Interviewer: The target is an arsenate reductase (glutaredoxin) from a Poribacteria bacterium, possibly just one domain of it: MAKDWTLYHNPGCSKSRAAMAYLTDEGIDVDVVEYLDAPPTEGDIRNLLGKLGLAVRDIIRDGEDEYDEAGLGDETLSDGALIAAIVKQPILLQRPIIVRGDSAVIGRPTETIDDLR

The starting design is a 63-residue minibinder: SHRRFRIYVDEVPEKYIYFRIRVGGRYVYALYFKRDDRLVFYSSGGVSEELVRAVREVIERLR

Here is the predicted structure of the unmutated complex.
């Protein structure tokens, strides 16, 4: 019974909580992925980038200590190196991400979820 | 006697209450919508009647 909608959720993030509340209030049955506990694979991240239509750096949180610790400010780093960094430290992944079918959005602001309706 | 779960109220915005509930080694989430008195759970396991009642008790204290 695969659900059509998926939410990549961080319960410590207010925007992630707002996305969950928005989807719930709209009566949308969503599959919740707690990506900090079950980190995405490199394949998962490449798949998400395709659905988002974004570059890797568009989904990296550059305000996290882990960003500086991994030296991700180096603009010569390959996409593969950046993806590997997210896999190693999933806190680096921008959230929330909402997926429906072949499309996805970053829920910032929360109303961006409407692009998937 | 001993509670099998711990309920956190992570957010109480104008329209809803967001619950995070520790059940053993996992989390269950609940959203309560104030306008229509609707309580919705997200759980990979079941949601016991005991848990529903406990969350409802917290809601009543927050009103």
């Amino acid at each position: 019974m695969a659900k059509d909608w998926t939410l990549y959720h961080n319960p410590g993030c207010s925007k992630s909580r707002a996305a969950m509340a928005y989807l719930t209030d709209e009566g949308i049955d969503v599959d919740v992925v707690e990506y900090l506990d079950a980190p995405p694979t490199e394949g998962d991240i490449r798949n998400l980038l395709g659905k988002l239509g974004l570059a890797v750096r568009d989904i990296i949180r550059d305000g996290e200590d882990e960003y500086d610790e991994a030296g991700l400010g180096d603009e010569t780093l390959s996409d593969g190196a950046l993806i590997a960094a997210i896999v190693k430290q999933p806190i680096l992944l921008q959230r929330p991400i909402i997926v429906r079918g072949d499309s996805a959005v970053i829920g910032r602001p929360t109303e961006t979820i409407d692009d998937l309706r | 006697s001993h509670r099998r779960f711990r309920i956190y109220v992570d957010e109480v915005p104008e329209k809803y209450i967001y619950f995070r509930i520790r059940v053993g080694g996992r989390y269950v989430y609940a959203l309560y919508f104030k306008r229509d008195d609707r309580l919705v759970f997200y759980s990979s396991g079941g949601v016991s009647e005991e848990l529903v009642r406990a969350v409802r008790e917290v809601i009543e204290r927050l009103r």

Where do they meet?

Designer: The binder lays its strands across a target helix bearing Arg17, Met20, Ala21, Thr24 and Asp25. Beside that helix lie the target's His9, Pro11, Glu34 and a stretch from Ile28 to Val32. Every structure and binding outcome here is predicted, not measured.

Interviewer: How does swapping the binder's Tyr42 to Gln affect affinity?

Designer: Predicted affinity rises sharply. Tyr42, on strand 4, packs against the target's Met20, Thr24, Val30 and Val32 and hydrogen-bonds to Thr24. Gln covers less surface but keeps that bond and reaches the backbone of target Ile28 and Val30, probably because its amide both donates and accepts hydrogen bonds. Elsewhere, binder Arg20 gains a salt bridge to target Glu34. This becomes the parent sequence, the one that further swaps build on.

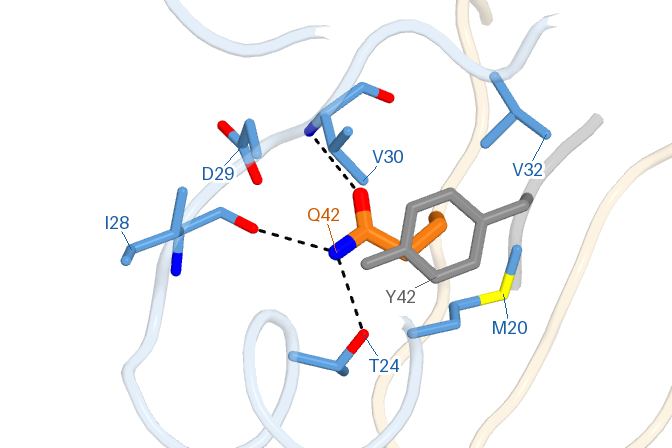
Binder Tyr42 to Gln, with the old side chain gray, the new one orange, and target residues including Thr24, Ile28 and Val30 blue. Here and below, any dashes link polar atoms that lie close in one sampled model; some don't hold up in repeat predictions, and the text doesn't count them.

Interviewer: Rate Ser43 to Phe: helps, hurts or neutral?

Designer: It hurts, by prediction. This loop serine hydrogen-bonds through its backbone to target Lys3, which Phe only grazes. Binder Arg20 also loses its salt bridge. The bulky ring seems to unsettle the loop without finding a surface to rest on.

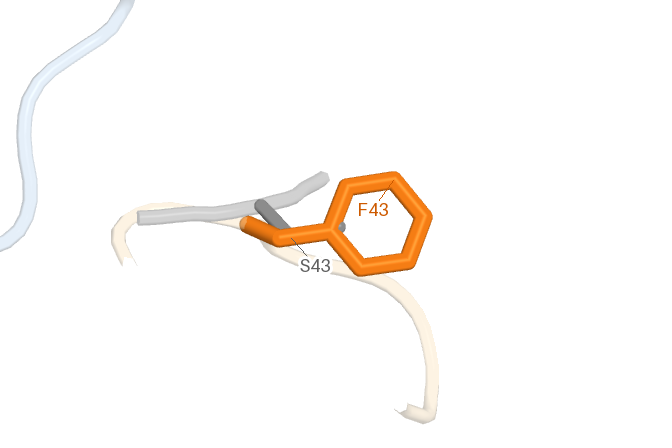
Binder Ser43 to Phe, with no target residue close enough to draw.

Interviewer: Suppose I claim that Glu11 to Gln with Leu31 to Asp beats the parent sequence. Agree?

Designer: Disagree; it is predicted to bind far worse, and no reliable pose emerges. In the parent sequence, Glu11 on strand 1 pairs with target Arg17, while Leu31 on strand 3 sits against the target helix at Ala21 and Thr24. Burying a charge there is probably costly, though the swaps aren't separated.

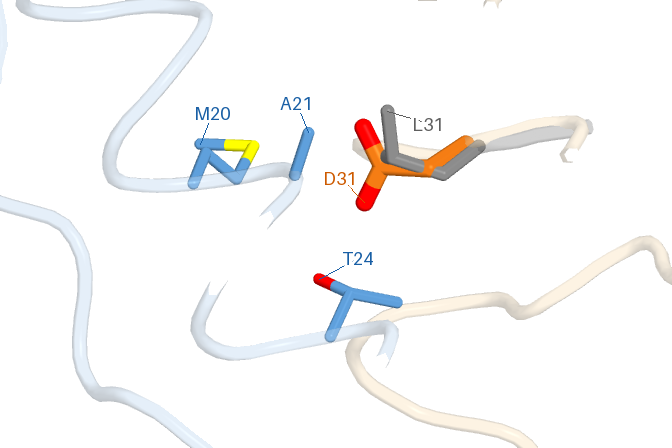
Binder Leu31 to Asp, overlaid on the parent sequence's pose beside target Met20, Ala21 and Thr24.

Interviewer: Say we engineer in Glu11 to Tyr and Arg20 to Asn. Gain, loss or no real change?

Designer: A predicted loss. Tyr11 lies against target Arg17 in place of the salt bridge. On strand 2, Arg20 packs against target Pro11 and pairs with Glu34, whereas the short, neutral Asn merely brushes Pro11. Binder Tyr27 picks up target Glu34 and Asp37, apparently without compensating.

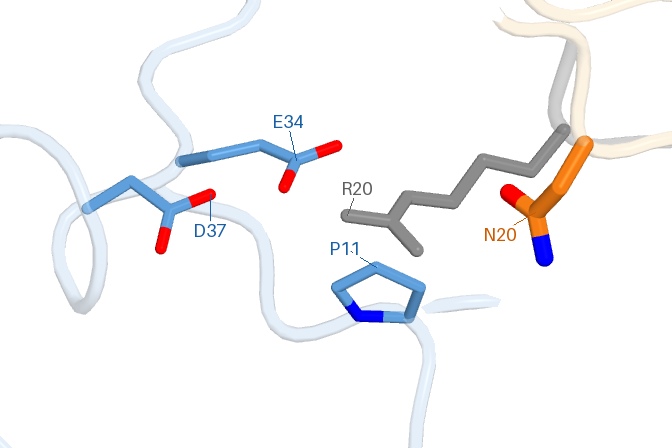
Binder Arg20 to Asn near target Pro11, Glu34 and Asp37.

Interviewer: What do Glu11 to Arg and Arg20 to Lys do to affinity?

Designer: Nothing discernible in the prediction, so the parent sequence stays. Arg11 has no lasting contact, although binder Asp10 now touches target Arg17. Lys20 preserves both the Pro11 packing and the Glu34 salt bridge. That suggests Glu11 is dispensable, while a long, positive side chain matters at binder position 20.

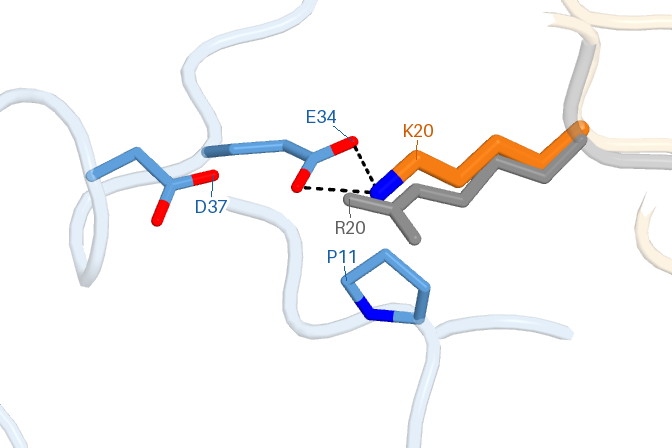
Binder Arg20 to Lys near target Pro11, Glu34 and Asp37.

Interviewer: Does Leu31 to Val with Lys34 to Leu help or hurt?

Designer: It helps the modelled binding, and both swaps enter the parent sequence. Val31 still meets target Ala21 and Thr24, without reaching Met20. Binder position 34, in a loop, has no stable contact either way. Binder Asp10 settles against target Arg17 as Glu11 loses its salt bridge. Valine's preference for strands may contribute, but neither swap can take the credit alone.

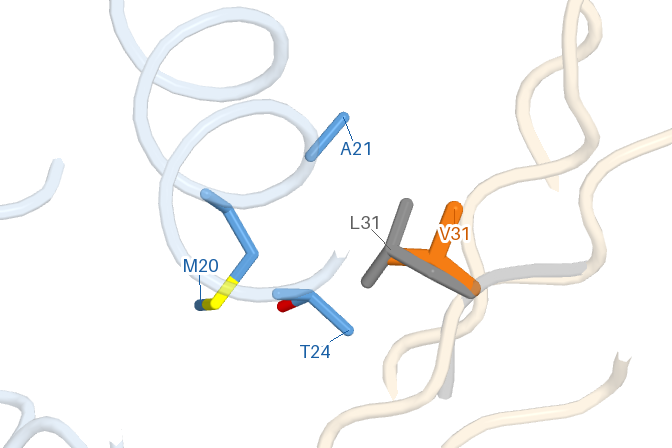
Binder Leu31 to Val facing target Met20, Ala21 and Thr24.

Interviewer: Would you agree that Tyr18 to Gly with Gln42 to Ile makes a better binder?

Designer: No, it is predicted to be far worse. Tyr18, on strand 2, hydrogen-bonds to target His9 and lies against His9, Arg17 and Met20. Gly has no side chain to do that, and Ile lacks the amide of Gln42. Neither holds on to the target, and the binder adopts a different pose.

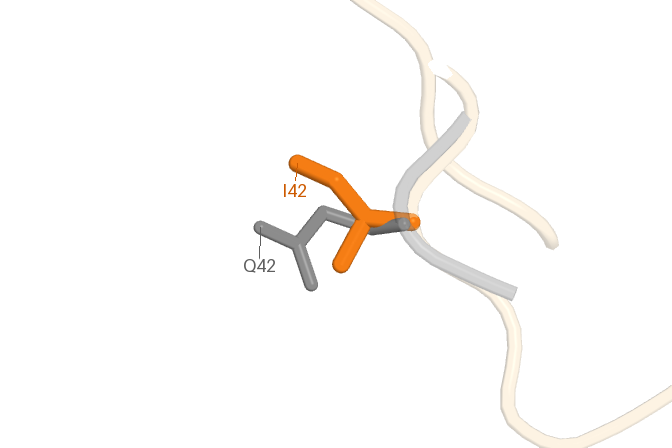
Binder Gln42 to Ile, with the old binder overlaid on the new pose and no target residue close enough to draw.

Interviewer: Say we introduce Gly45 to Glu. Gain or loss?

Designer: No real change is predicted. Neither residue engages the target from this loop, which seems to tolerate the added charge. We keep Gly.

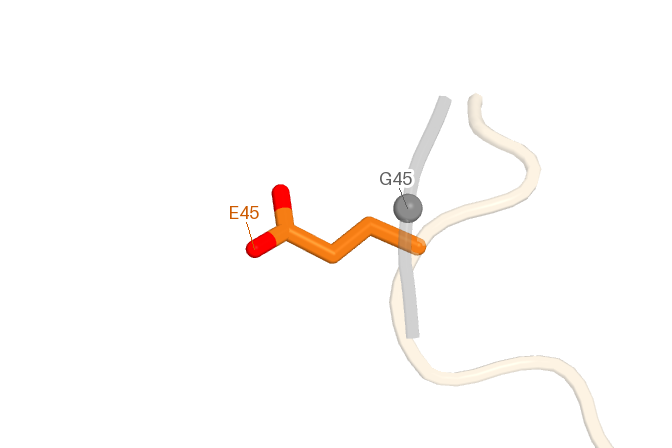
Binder Gly45 to Glu, with no target residue within drawing range.

Interviewer: How does affinity respond to Val12 to Glu?

Designer: Computed affinity is about the same, so Val stays. This strand 1 position makes no persistent contact before or after. Binder Asp10 loses a salt bridge it has with target Arg17 in the parent sequence, at no evident cost.

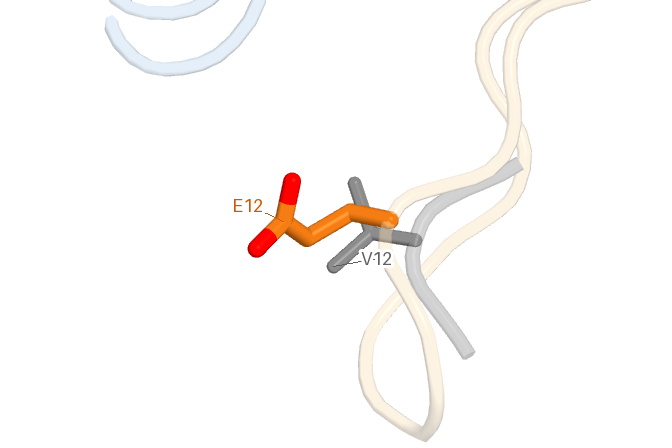
Binder Val12 to Glu, with no target residue near enough to show.

Interviewer: And how would you rate Val12 to Asp?

Designer: It hurts predicted binding. Asp doesn't engage the target either, so the contacts offer no explanation. Since Glu is tolerated, charge alone is an unlikely cause; Asp's poorer fit in strands is one possibility.

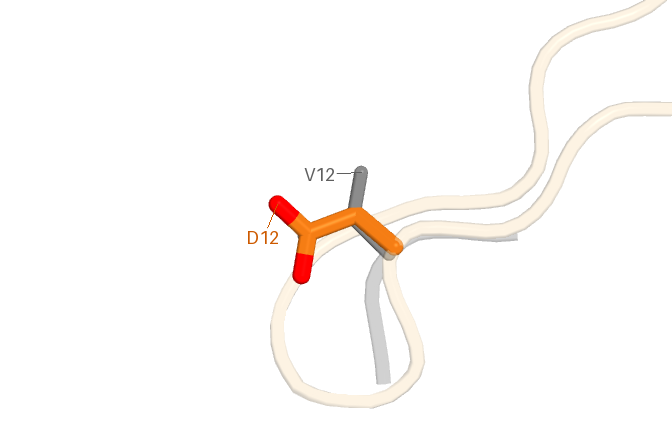
Binder Val12 to Asp, with no target residue near enough to show.

Interviewer: My claim is that Phe33 to Lys with Val40 to Ser improves on the parent sequence. Agree?

Designer: Disagree; the prediction is much worse. Phe33, on strand 3, covers target Thr24 and Asp25, and Lys trades that for a salt bridge to Asp25. On strand 4, Ser40 still touches Thr24, but is smaller and more polar than Val. New contacts from binder residues 11 and 12 don't rescue it. I infer that this part of the helix favors nonpolar cover.

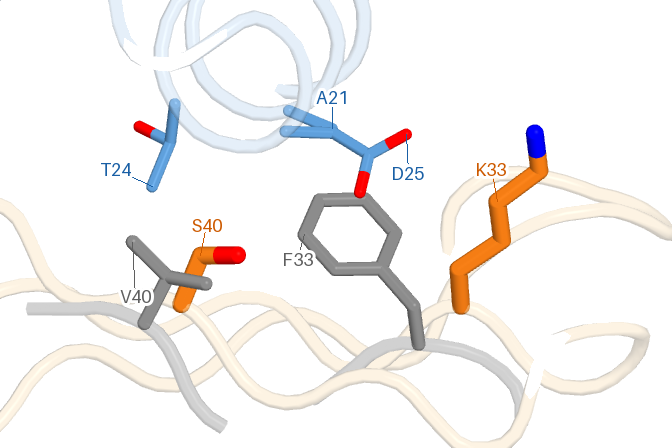
Binder Phe33 to Lys and Val40 to Ser beside target Ala21, Thr24 and Asp25.

Interviewer: Suppose we make Gln42 to Leu and Ser44 to Ala. Gain, loss or neither?

Designer: A large predicted loss. Leu rests on target Met20 and Thr24 but cannot reproduce Gln's hydrogen bonds to Thr24 and the target backbone. In the loop, Ala44 gives up only a faint touch on target Lys3. The missing amide is the likelier cause, though the swaps come together.

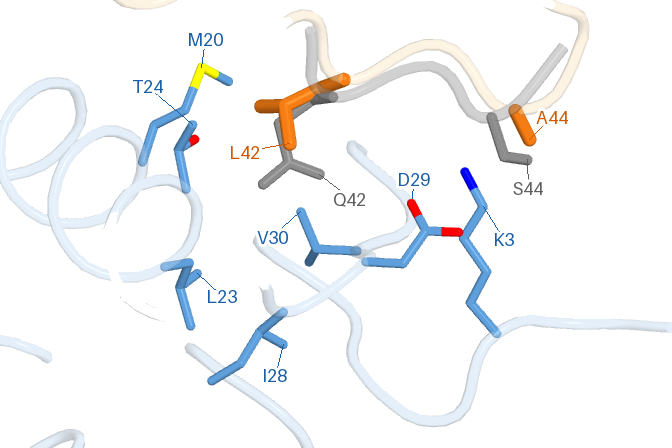
Binder Gln42 to Leu and Ser44 to Ala, with target residues including Lys3, Met20, Thr24 and Val30.

Interviewer: What is the effect of Asp10 to Glu on affinity?

Designer: None to speak of in the model. From strand 1, both acids lie against target Arg17 and form a salt bridge with it, so the extra length seems to add nothing. The swap isn't kept.

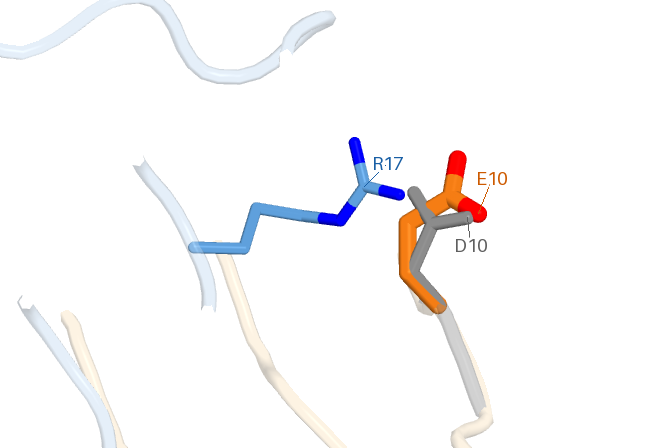
Binder Asp10 to Glu beside target Arg17.

Interviewer: Tyr18 to Ile with Tyr27 to Leu: helpful, harmful or neutral?

Designer: Harmful, as predicted binding goes. Ile18 retains target Arg17 and Met20 but loses both the packing and the hydrogen bond with His9. On strand 3, Leu27 packs against target Glu34, which Tyr27 only skims. Binder Asp10's salt bridge also disappears. Losing His9 plausibly matters, since Ile has neither ring nor hydroxyl.

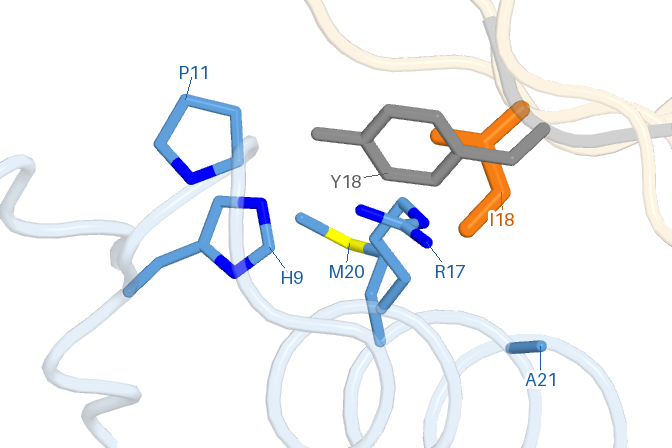
Binder Tyr18 to Ile among target His9, Arg17 and Met20.

Interviewer: I propose that Val31 to Leu with Gln42 to Met binds better. Do you agree?

Designer: No, it is expected to bind worse. Leu31 regains target Met20, and Met42 packs against target Thr24 and Val30, but Gln's hydrogen bonds vanish. Met has similar reach, so reach alone seems insufficient, although reversing Val31 may share the blame.

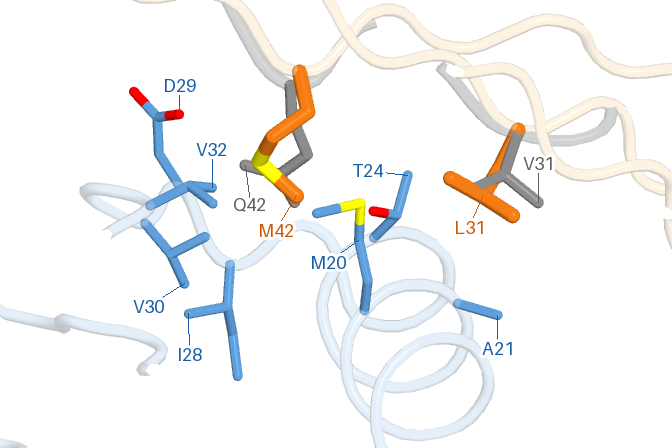
Binder Val31 to Leu and Gln42 to Met, with target residues including Met20, Ala21, Thr24 and Val30.

Interviewer: Say we change only Gln42 to Ala. Gain or loss?

Designer: A computed loss. Ala has a backbone-to-backbone hydrogen bond with target Val30, but the bonds to Thr24 and Ile28 go, along with the packing. With no accompanying swap, this is direct support for the value of Gln's side chain.

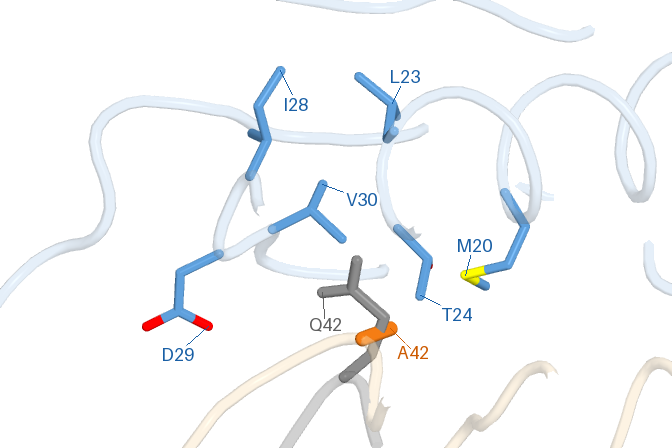
Binder Gln42 to Ala near target Thr24, Ile28 and Val30.

Interviewer: How do Phe33 to Glu and Ser44 to Arg affect affinity?

Designer: Predicted affinity falls steeply, and the model finds no trustworthy pose. Judging from the parent sequence, Glu would replace the ring covering target Thr24 and put a negative charge beside Asp25. Arg44 would bring a positive charge near target Lys3. Either repulsion could contribute.

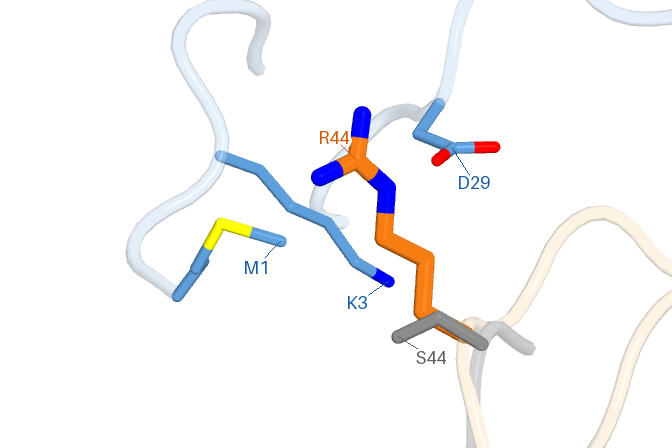
Binder Ser44 to Arg, overlaid on the parent sequence's pose near target Met1, Lys3 and Asp29.

Interviewer: Rate Asp10 to Val with Arg22 to Pro.

Designer: The pair helps in the prediction, and both swaps are kept. Val10 gives up the salt bridge but still packs against target Arg17, whose side chain has a nonpolar stem. Position 22, on strand 2, has no steady partner as Arg or Pro. The contacts don't explain the gain, and either swap might act through the binder's own shape.

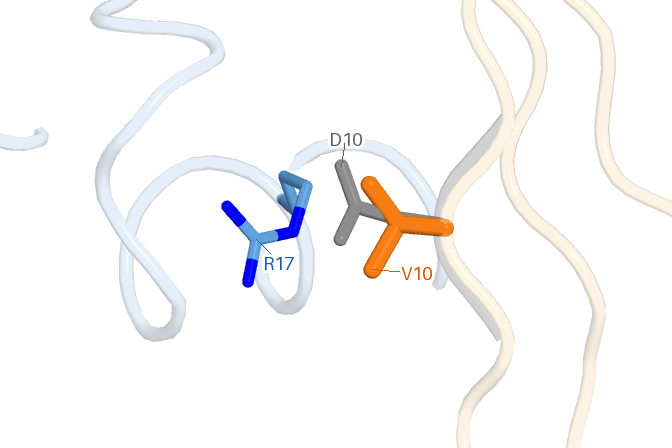
Binder Asp10 to Val beside target Arg17.

Interviewer: Which design comes out best overall?

Designer: That one. It carries Asp10 to Val, Arg22 to Pro, Leu31 to Val, Lys34 to Leu and Tyr42 to Gln. It is predicted to bind far better than the start, with a confidently modelled interface.

Its sequence is: SHRRFRIYVVEVPEKYIYFRIPVGGRYVYAVYFLRDDRLVFQSSGGVSEELVRAVREVIERLR

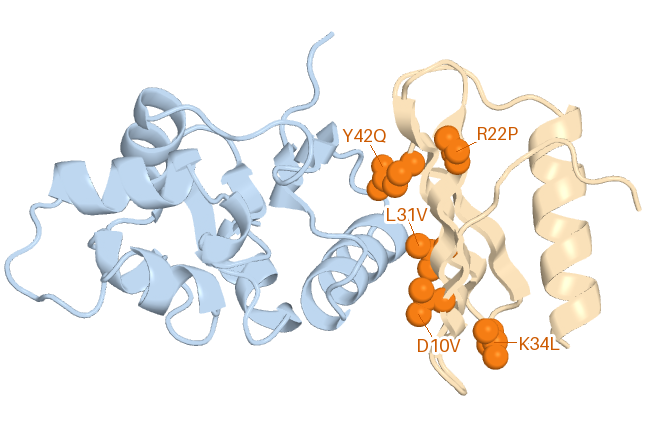
The whole final complex, with the target pale blue, the binder pale orange and the side chains that differ from the start as orange spheres.

Interviewer: So what does this target want from a binder?

Designer: The predictions favor nonpolar cover on its helix, bordered by well-placed polar groups. The clearest preference is Gln at binder position 42, bonding to target Thr24 and the backbone of Ile28 and Val30. Binder Val31, Phe33 and Val40 cover the patch around target Ala21 and Thr24, while binder Tyr18 supplies a ring and hydroxyl for target His9. Binder position 20 suits Arg or Lys, pairing with target Glu34.

Binder Tyr16 on target Ala21, Tyr29 bonding to target Glu34 and Arg38 pairing with target Asp25 also carry the interface, though no swap tests them. Target Arg17 seems content with packing and needs no salt bridge.

The predictions argue against nonpolar replacements for Gln42, Phe at 43 and Asp at 12. They also disfavor charges at 31 or 33 and smaller residues at 18, though that evidence comes from paired swaps.